# Shaping a nanobody against a DUF1127 protein

Our target was a DUF1127 domain-containing protein from Roseobacteraceae: MAQALNATTQTLGFADRFAEFRKNLADRWARYRVYQETLAELSHLDDRDLLDLGMSRSQIRQVALEAAYGN

And we began with this nanobody, 118 residues long: QVQLVESGGGLVRPGGSLRLSCAASGSDPSVDIYGWYRQAPGKQRELVARINVLQTANYADSVKGRFTISRDNAKNAVYLQMNSLKPEDTAVYYCNAIYLRLSRDDYWGQGTQVTVSS

Computed backbone of the complex, before any changes:
């Protein structure tokens, strides 16, 4: 299915712009996965474990967002 | 992967101050939680201070009011301002970095020696 996409794109500058587009999309997917994985990990911890990491349960979404999208 | 490099250790008299720095570099230097730990000869490594991405800090009771942890996310660095130093603060201080995904305290610096002595 996806195998046929873009295997041999010939260049007149298109390859550079398409590669940049694909990189930007991949970067966005990577950040979303960081958010989801961080949130899942923190959601499994009990309150004592969260306090050991310096946060409360009310902060876990903010922490996950900052870990994924903060700069 | 991240590399951590500490600096700022040294010899200081009781009551003096030191500022430790730890710079994170590598393919993913955006650390979720920084920590400072210390280990004195013959003792177990202990947590001194920890700071998360929201700038929330926690301190060991023995250093509260004397030490301040801070972080600069733009520079990928964490600092420990140590004031009112006592001989019992003498130890090797280690920078620690935690990535919360699949996280353990997996990344450590080499350590920097702090000696408080007259």

Let me show you around the site. On the target, it took in a helical stretch from Val34 to Leu42, then Leu45, a short helical piece from Leu51 to Leu53, a loop at Gly54 and Met55, a helix from Gln59 to Ala67, and finally Asn71. Numbering runs sequentially along each chain and follows no antibody scheme.

Every structure and binding outcome here was computed, and none was measured. Each round mutated the best design so far, which I'll call the reference. At first that was the starting nanobody, which could not be placed on the target with confidence.

## Round 1: V53I, L102G

Basically, V53I with L102G pushed predicted binding nowhere. One added bulk in the binder's CDR2 loop and the other removed a side chain in CDR3. Neither design had a reliable pose, so there were no contacts to compare, and the reference stayed.

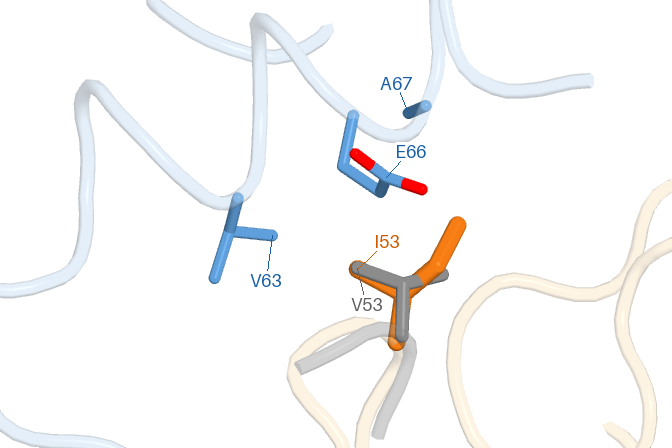
Here is V53I, with the old side chain in gray, the new one in orange, and target Val63, Glu66 and Ala67 in blue. Each close-up shows one of several predicted models, with close polar atoms joined by dashes; only those that persist from model to model count as bonds in the text.

## Round 2: I33W, R50G, L54R, L100Y

For I33W, R50G, L54R and L100Y, predicted binding was lower. The set put aromatics into CDR1 and CDR3 and moved a positive charge along CDR2. With the pose still uncertain, contacts could not explain the drop.

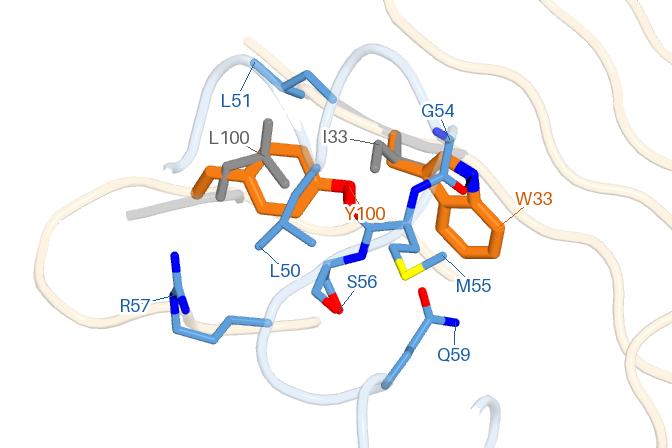
L100Y and I33W appear with target Leu50, Leu51, Gly54 and Met55, the old binder laid onto the new pose.

## Round 3: P29G, N52Q

Carrying P29G and N52Q, the nanobody was predicted to bind more strongly, and it became the reference. Now we had a credible pose. In CDR1, the backbone of Gly29 hydrogen-bonded to target Asn71, and in CDR2, Gln52 bonded to the backbone of target Gly54. Glycine's flexibility or glutamine's longer reach may have helped, but the two were never tested apart.

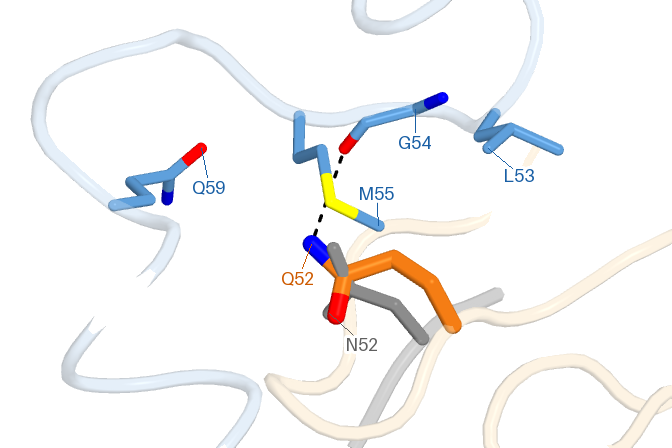
N52Q is shown beside target Leu53, Gly54, Met55 and Gln59.

## Round 4: S30P

S30P pushed predicted binding downward. In CDR1, Ser30 had rested against target Ala67 and shared a backbone-to-backbone hydrogen bond with it, and with proline the pose became uncertain. Proline stiffens the chain and lacks an amide hydrogen, which may have suited the loop poorly as it then stood.

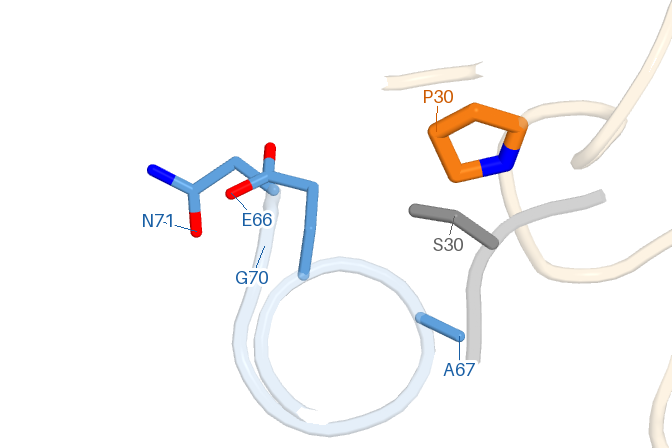
Here is S30P near target Glu66, Ala67, Gly70 and Asn71.

## Round 5: R50L, L54Y

For R50L and L54Y, both in CDR2, computed binding was far lower, and no dependable pose remained. Arg50 had hydrogen-bonded to the backbone of target Asp52, which a leucine side chain cannot do. Leu54 had lain against target Gln62, Val63 and Glu66, where tyrosine may have fitted badly.

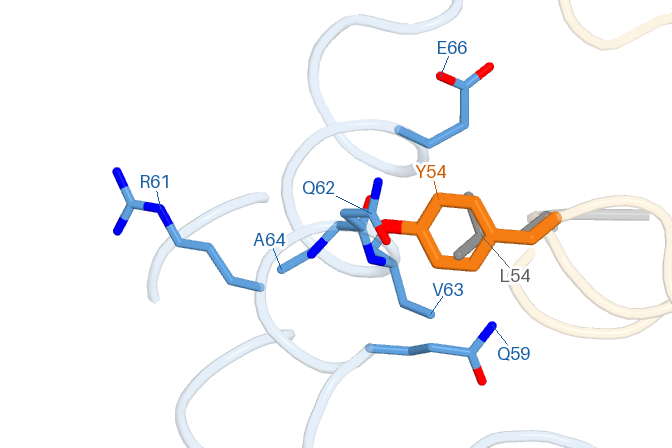
L54Y is laid onto the earlier pose, by target Gln59, Gln62, Val63 and Glu66.

## Round 6: R50K, V53I, L54V, R104L

With R50K, V53I, L54V and R104L, the nanobody was predicted to be a far weaker binder, and its placement became unclear. Notice how mild the CDR2 swaps looked. Yet they altered the residue bonding to target Asp52 and the pair covering target Val63 and Glu66, so exact shape may have mattered. Arg104 in CDR3 had only grazed target Leu45.

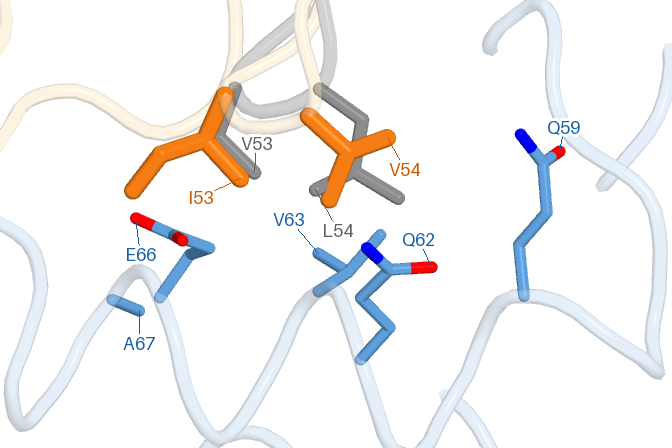
L54V and V53I appear with target Gln59, Gln62, Val63, Glu66 and Ala67.

## Round 7: S30D, D32Y, L100S, R101D

Together, S30D, D32Y, L100S and R101D drove modelled binding sharply downward, leaving no trustworthy pose. In CDR1, Ser30 had held target Ala67, while Asp32 made only glancing contact. In CDR3, Leu100 had met target Leu42, and Arg101 had leaned on target Val34 and Glu37. Losing a hydrophobic contact and putting an acid near a glutamate were both plausible costs.

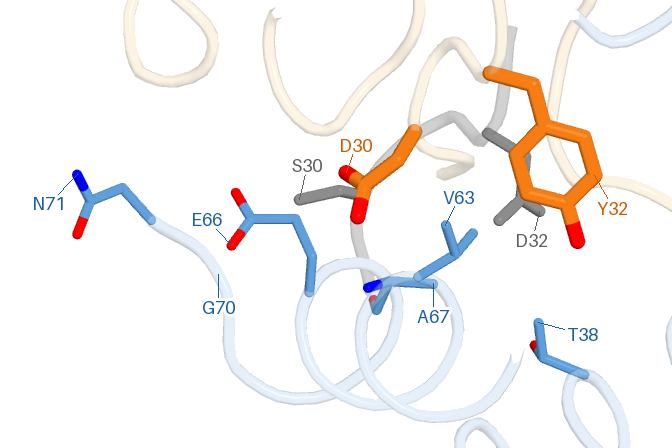
S30D and D32Y are shown with target Thr38, Val63, Glu66 and Ala67.

## Round 8: D28P

For D28P, expected binding was far lower, and the pose was no longer secure. Asp28 in CDR1 had merely brushed target Ala30 and Val34, so its contacts did not explain such a fall. Perhaps proline distorted the loop.

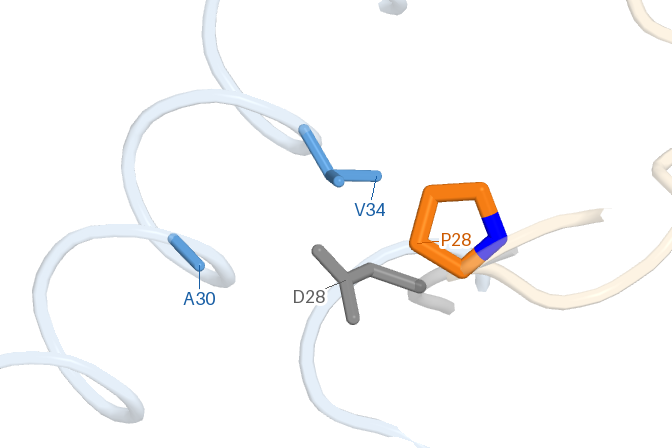
Here is D28P beside target Ala30 and Val34.

## Round 9: G29Q, S30V, D32E, L54D

Carrying G29Q, S30V, D32E and L54D, the binder was modelled as far weaker than the reference, with no settled pose. Gly29 and Ser30 had made backbone bonds to target Asn71 and Ala67, whereas Asp32 had hardly engaged. L54D put a negative charge where leucine had met target Val63 and Glu66, a likely penalty, though not an isolated one.

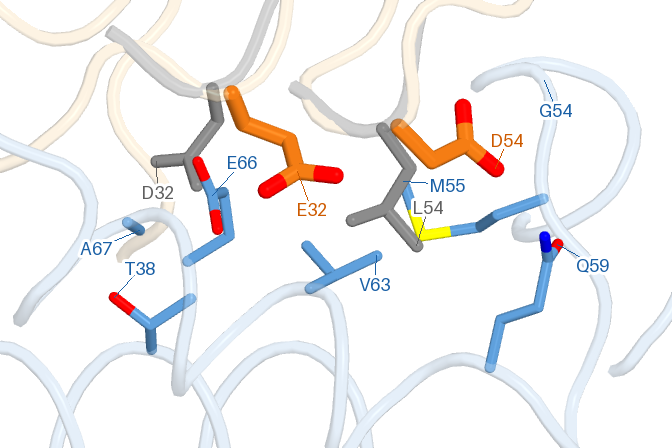
L54D and D32E are laid onto the earlier pose, near target Thr38, Gln59, Val63 and Glu66.

## Round 10: G29R, S30P, I33V, V53I

Basically, G29R, S30P, I33V and V53I pushed predicted binding a long way upward, and all four entered the reference. Where Gly29 had bonded to target Asn71, Arg29 lay along target Val34 and hydrogen-bonded to Thr38, a good use of its long stem and polar tip. Pro30 sat on target Ala67 without the old backbone bond, and Val33 kept the contact with target Leu53. The larger Ile53 covered target Val63 and Glu66 and now reached Ala67.

Elsewhere, binder Gln52 gained target Met55, while binder Leu100 gained target Glu41 and a backbone bond to Thr38. Binder Asn73 lost its bond to target Glu66, and binder Arg101 eased off target Val34 and Glu37.

Remember that S30P had lost on its own. Its effect may have depended on its neighbours, or the other mutations may have outweighed it.

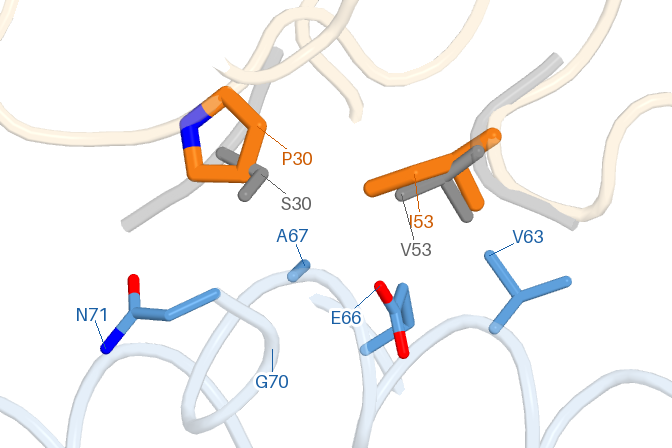
V53I and S30P appear with target Val63, Glu66, Ala67, Gly70 and Asn71.

## Round 11: P30L, I53W, L54Y, S103T

For P30L, I53W, L54Y and S103T, predicted binding was much lower, with no convincing pose. The binder's Pro30, Ile53 and Leu54 had lined the target helix between Gln62 and Ala67, and all three grew, which suggested crowding. Ser103 in CDR3 had scarcely reached target Glu41.

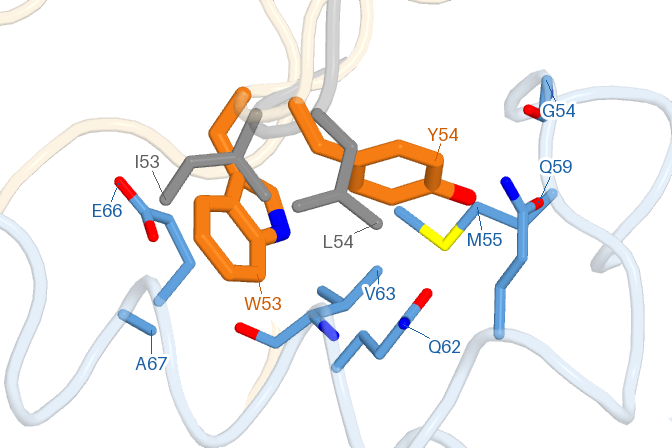
I53W and L54Y are laid onto the earlier pose, by target Gln62, Val63, Glu66 and Ala67.

## Round 12: R29L, P30Y, I53Y, S103D

With R29L, P30Y, I53Y and S103D, the nanobody was expected to bind far more weakly and could not be reliably placed. Leucine could not reproduce Arg29's bond to target Thr38, and tyrosines may have been too bulky around target Val63 and Ala67. Binder Asp103 also risked repelling target Glu41.

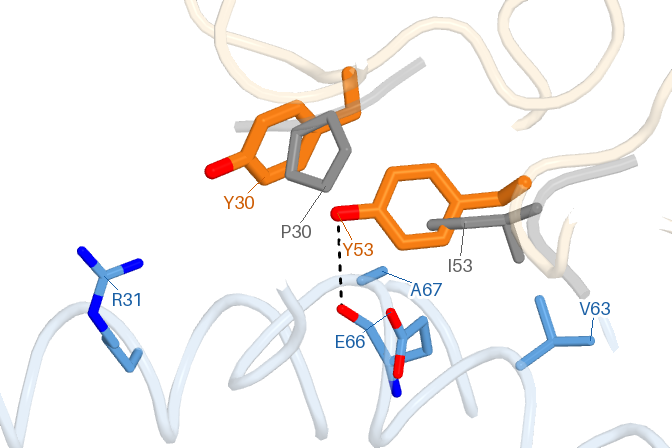
I53Y and P30Y are shown with target Arg31, Val63, Glu66 and Ala67.

## Round 13: L100F

L100F pushed predicted binding upward and was carried forward. In CDR3, Leu100 had touched target Glu41, Leu42 and Leu53, its backbone bonding to Thr38. Phe100 kept all that and also pressed against target Thr38 and Leu45, so the broader ring seemed to fill this largely hydrophobic patch better. Over in CDR2, Asn58 gained hydrogen bonds to the backbone of target Leu51 and Asp52. Here we can credit a single mutation.

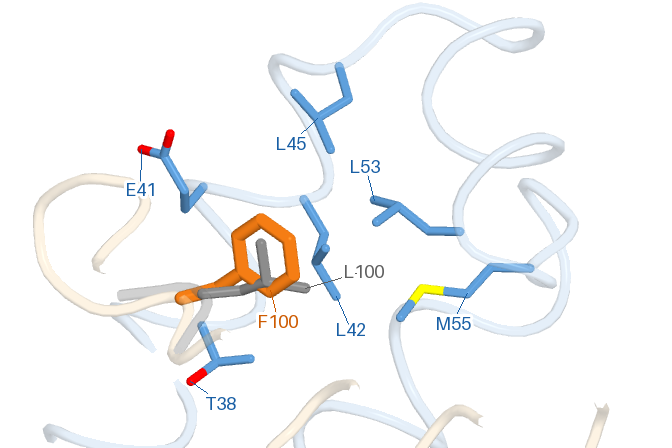
Here is L100F among target Thr38, Glu41, Leu42, Leu45, Leu53 and Met55.

## Round 14: L54F

For L54F, computed binding was far lower, and the pose became doubtful. This was the same chemical swap in a different place. Binder Leu54 had fitted against Gln62, Val63 and Glu66 on a target helix, and apparently being hydrophobic was not enough there without leucine's shape.

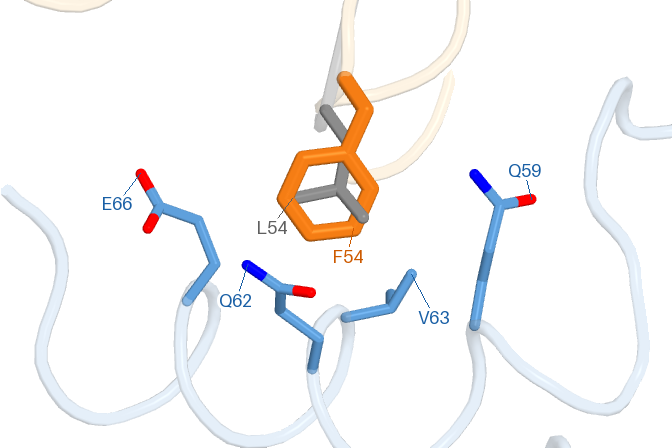
L54F appears beside target Gln59, Gln62, Val63 and Glu66.

## Round 15: V33A, T56Y, L102S, R104T

Carrying V33A, T56Y, L102S and R104T, the binder was predicted to be much weaker, with no clear pose. Its Val33 had met target Leu53 and its Leu102 target Glu37, so shrinking them probably cost packing. Thr56 in CDR2 had sat against target Gly54, perhaps too closely to allow tyrosine. Binder Arg104 had only skimmed target Glu41 and Leu53.

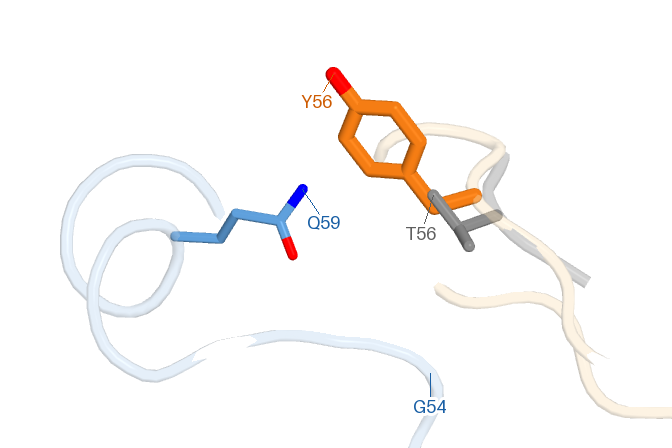
T56Y is shown with target Gly54 and Gln59.

## Round 16: D32P

Basically, D32P moved predicted binding nowhere, and the reference kept its aspartate. Asp32 had lightly touched target Thr38, Val63 and Ala67, while proline brushed only Ala67. Binder Arg29 traded its bond to target Thr38 for one to the Ala68 backbone and settled against target Arg31, a like charge. Binder Pro30 and Leu54 lost their packing with target Ala67 and Glu66, respectively. The changes seemed to cancel.

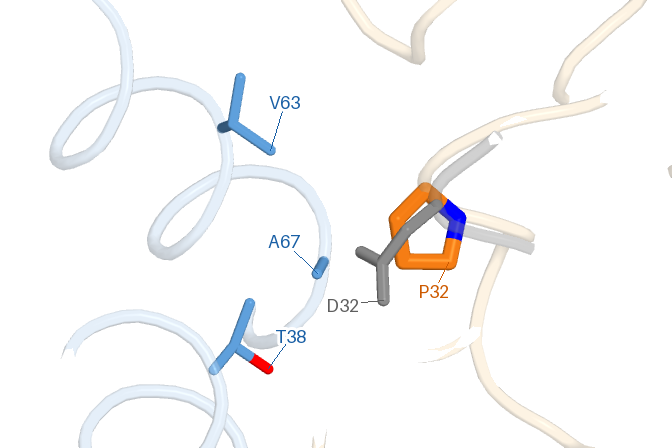
Here is D32P near target Thr38, Val63 and Ala67.

## Round 17: R50D, N58D, R101T, S103G

For R50D, N58D, R101T and S103G, modelled binding was far lower and the pose unresolved. Binder Arg50 and Asn58 had bonded to the target backbone around Leu51 and Asp52. Aspartate cannot donate hydrogen bonds to backbone carbonyls, and target Asp52 may have repelled it. The two CDR3 residues had been marginal contacts.

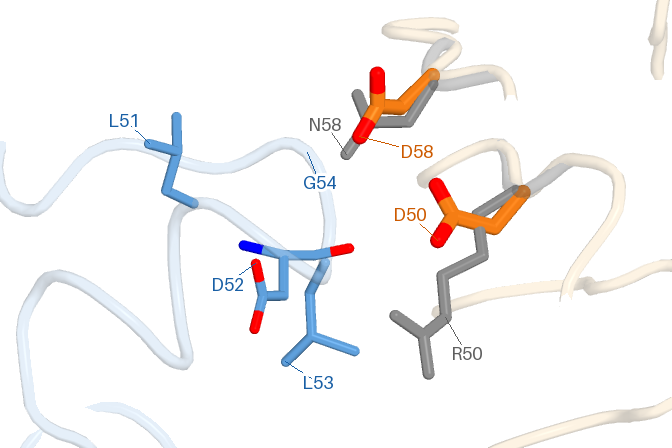
N58D and R50D are laid onto the earlier pose, by target Leu51, Asp52, Leu53 and Gly54.

## Round 18: D32Y, F100I, R101Q, L102I

With D32Y, F100I, R101Q and L102I, the nanobody was predicted to bind far more weakly, in a shifted pose. Binder Tyr32 now met target Thr38, Leu42 and Val63 and bonded to Glu41. But binder Ile100 kept only the target leucines, giving up Thr38 and Glu41. Ile102 lacked the old contact with target Glu37, and Gln101 stayed peripheral.

Binder Arg29 left target Val34 and Thr38 for a salt bridge with Glu41, and binder Arg50 came off target Leu53. Attractive new contacts apparently did not repay the ones displaced.

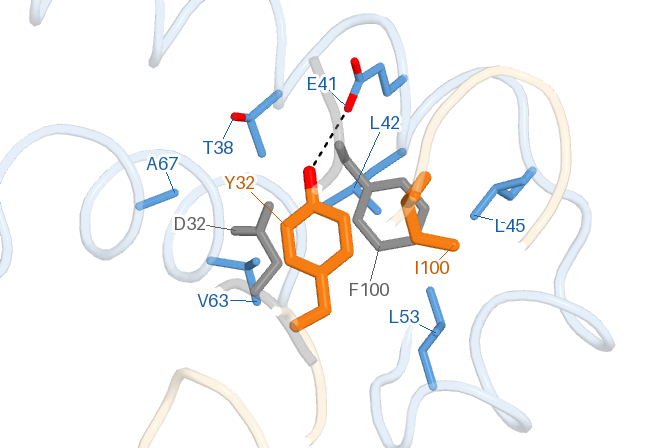
F100I and D32Y appear with target Thr38, Glu41, Leu42, Leu45, Leu53 and Val63.

## Round 19: R50G, L54I, I98M, F100Y

R50G, L54I, I98M and F100Y sent expected binding steeply downward, and no firm pose emerged. Glycine removed the side chain that had held target Asp52 and Leu53, isoleucine changed the shape facing target Val63, and tyrosine brought a hydroxyl to the position facing the target's leucines. Any of these could have hurt. Ile98 in CDR3 had only grazed target Leu53.

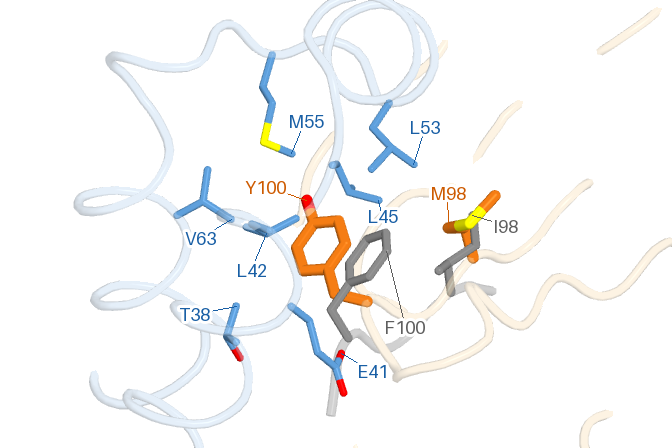
F100Y and I98M are shown with target Thr38, Glu41, Leu42, Leu45 and Leu53.

## What the predictions favored

So the best design was the one from round 13. It carried P29R, S30P, I33V, N52Q, V53I and L100F, had a confidently modelled interface, and was predicted to bind far better than the start.

Here is its sequence: QVQLVESGGGLVRPGGSLRLSCAASGSDRPVDVYGWYRQAPGKQRELVARIQILQTANYADSVKGRFTISRDNAKNAVYLQMNSLKPEDTAVYYCNAIYFRLSRDDYWGQGTQVTVSS

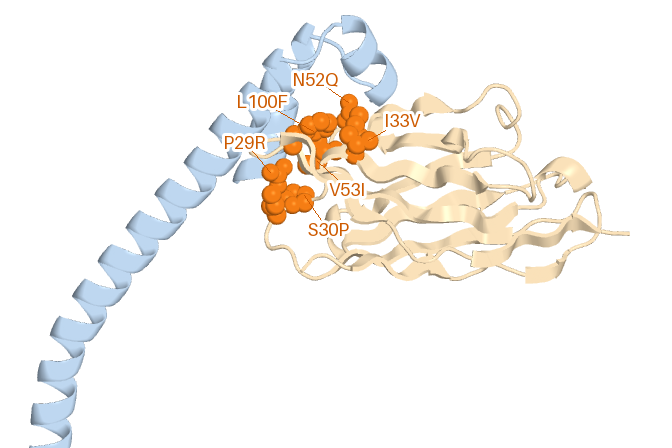
This is the whole final complex, with the target pale blue, the binder pale orange, and side chains that differ from the start as orange spheres.

What should you take home? In CDR3, the predictions favored phenylalanine at 100, spread over target Leu42, Leu45 and Leu53 with its backbone bonded to Thr38. That was the only gain traced to one mutation. Nearby, binder Leu102 covered target Glu37.

In CDR2, they favored medium-sized aliphatic residues, Ile53 and Leu54, against the target helix around Val63. They also favored hydrogen-bond donors, Arg50, Gln52 and Asn58, facing the target backbone from Leu51 to Gly54, with a small Thr56 alongside. In CDR1, the favored combination was a long Arg29 reaching target Val34 and Thr38, a compact Pro30 on target Ala67, and Val33 on target Leu53.

As for what to avoid in the binder, the clearest predicted penalties came from phenylalanine at 54, proline at 28, and proline at 30 without its companion mutations. Every variant that replaced Arg50 or Leu54 lost, as did those with aromatics at 53 or acids facing target Asp52, though nearly all carried other mutations too. Overall, the predictions favored an aromatic ring on the target's leucine patch, modest bulk along its helix, and donors toward its exposed backbone.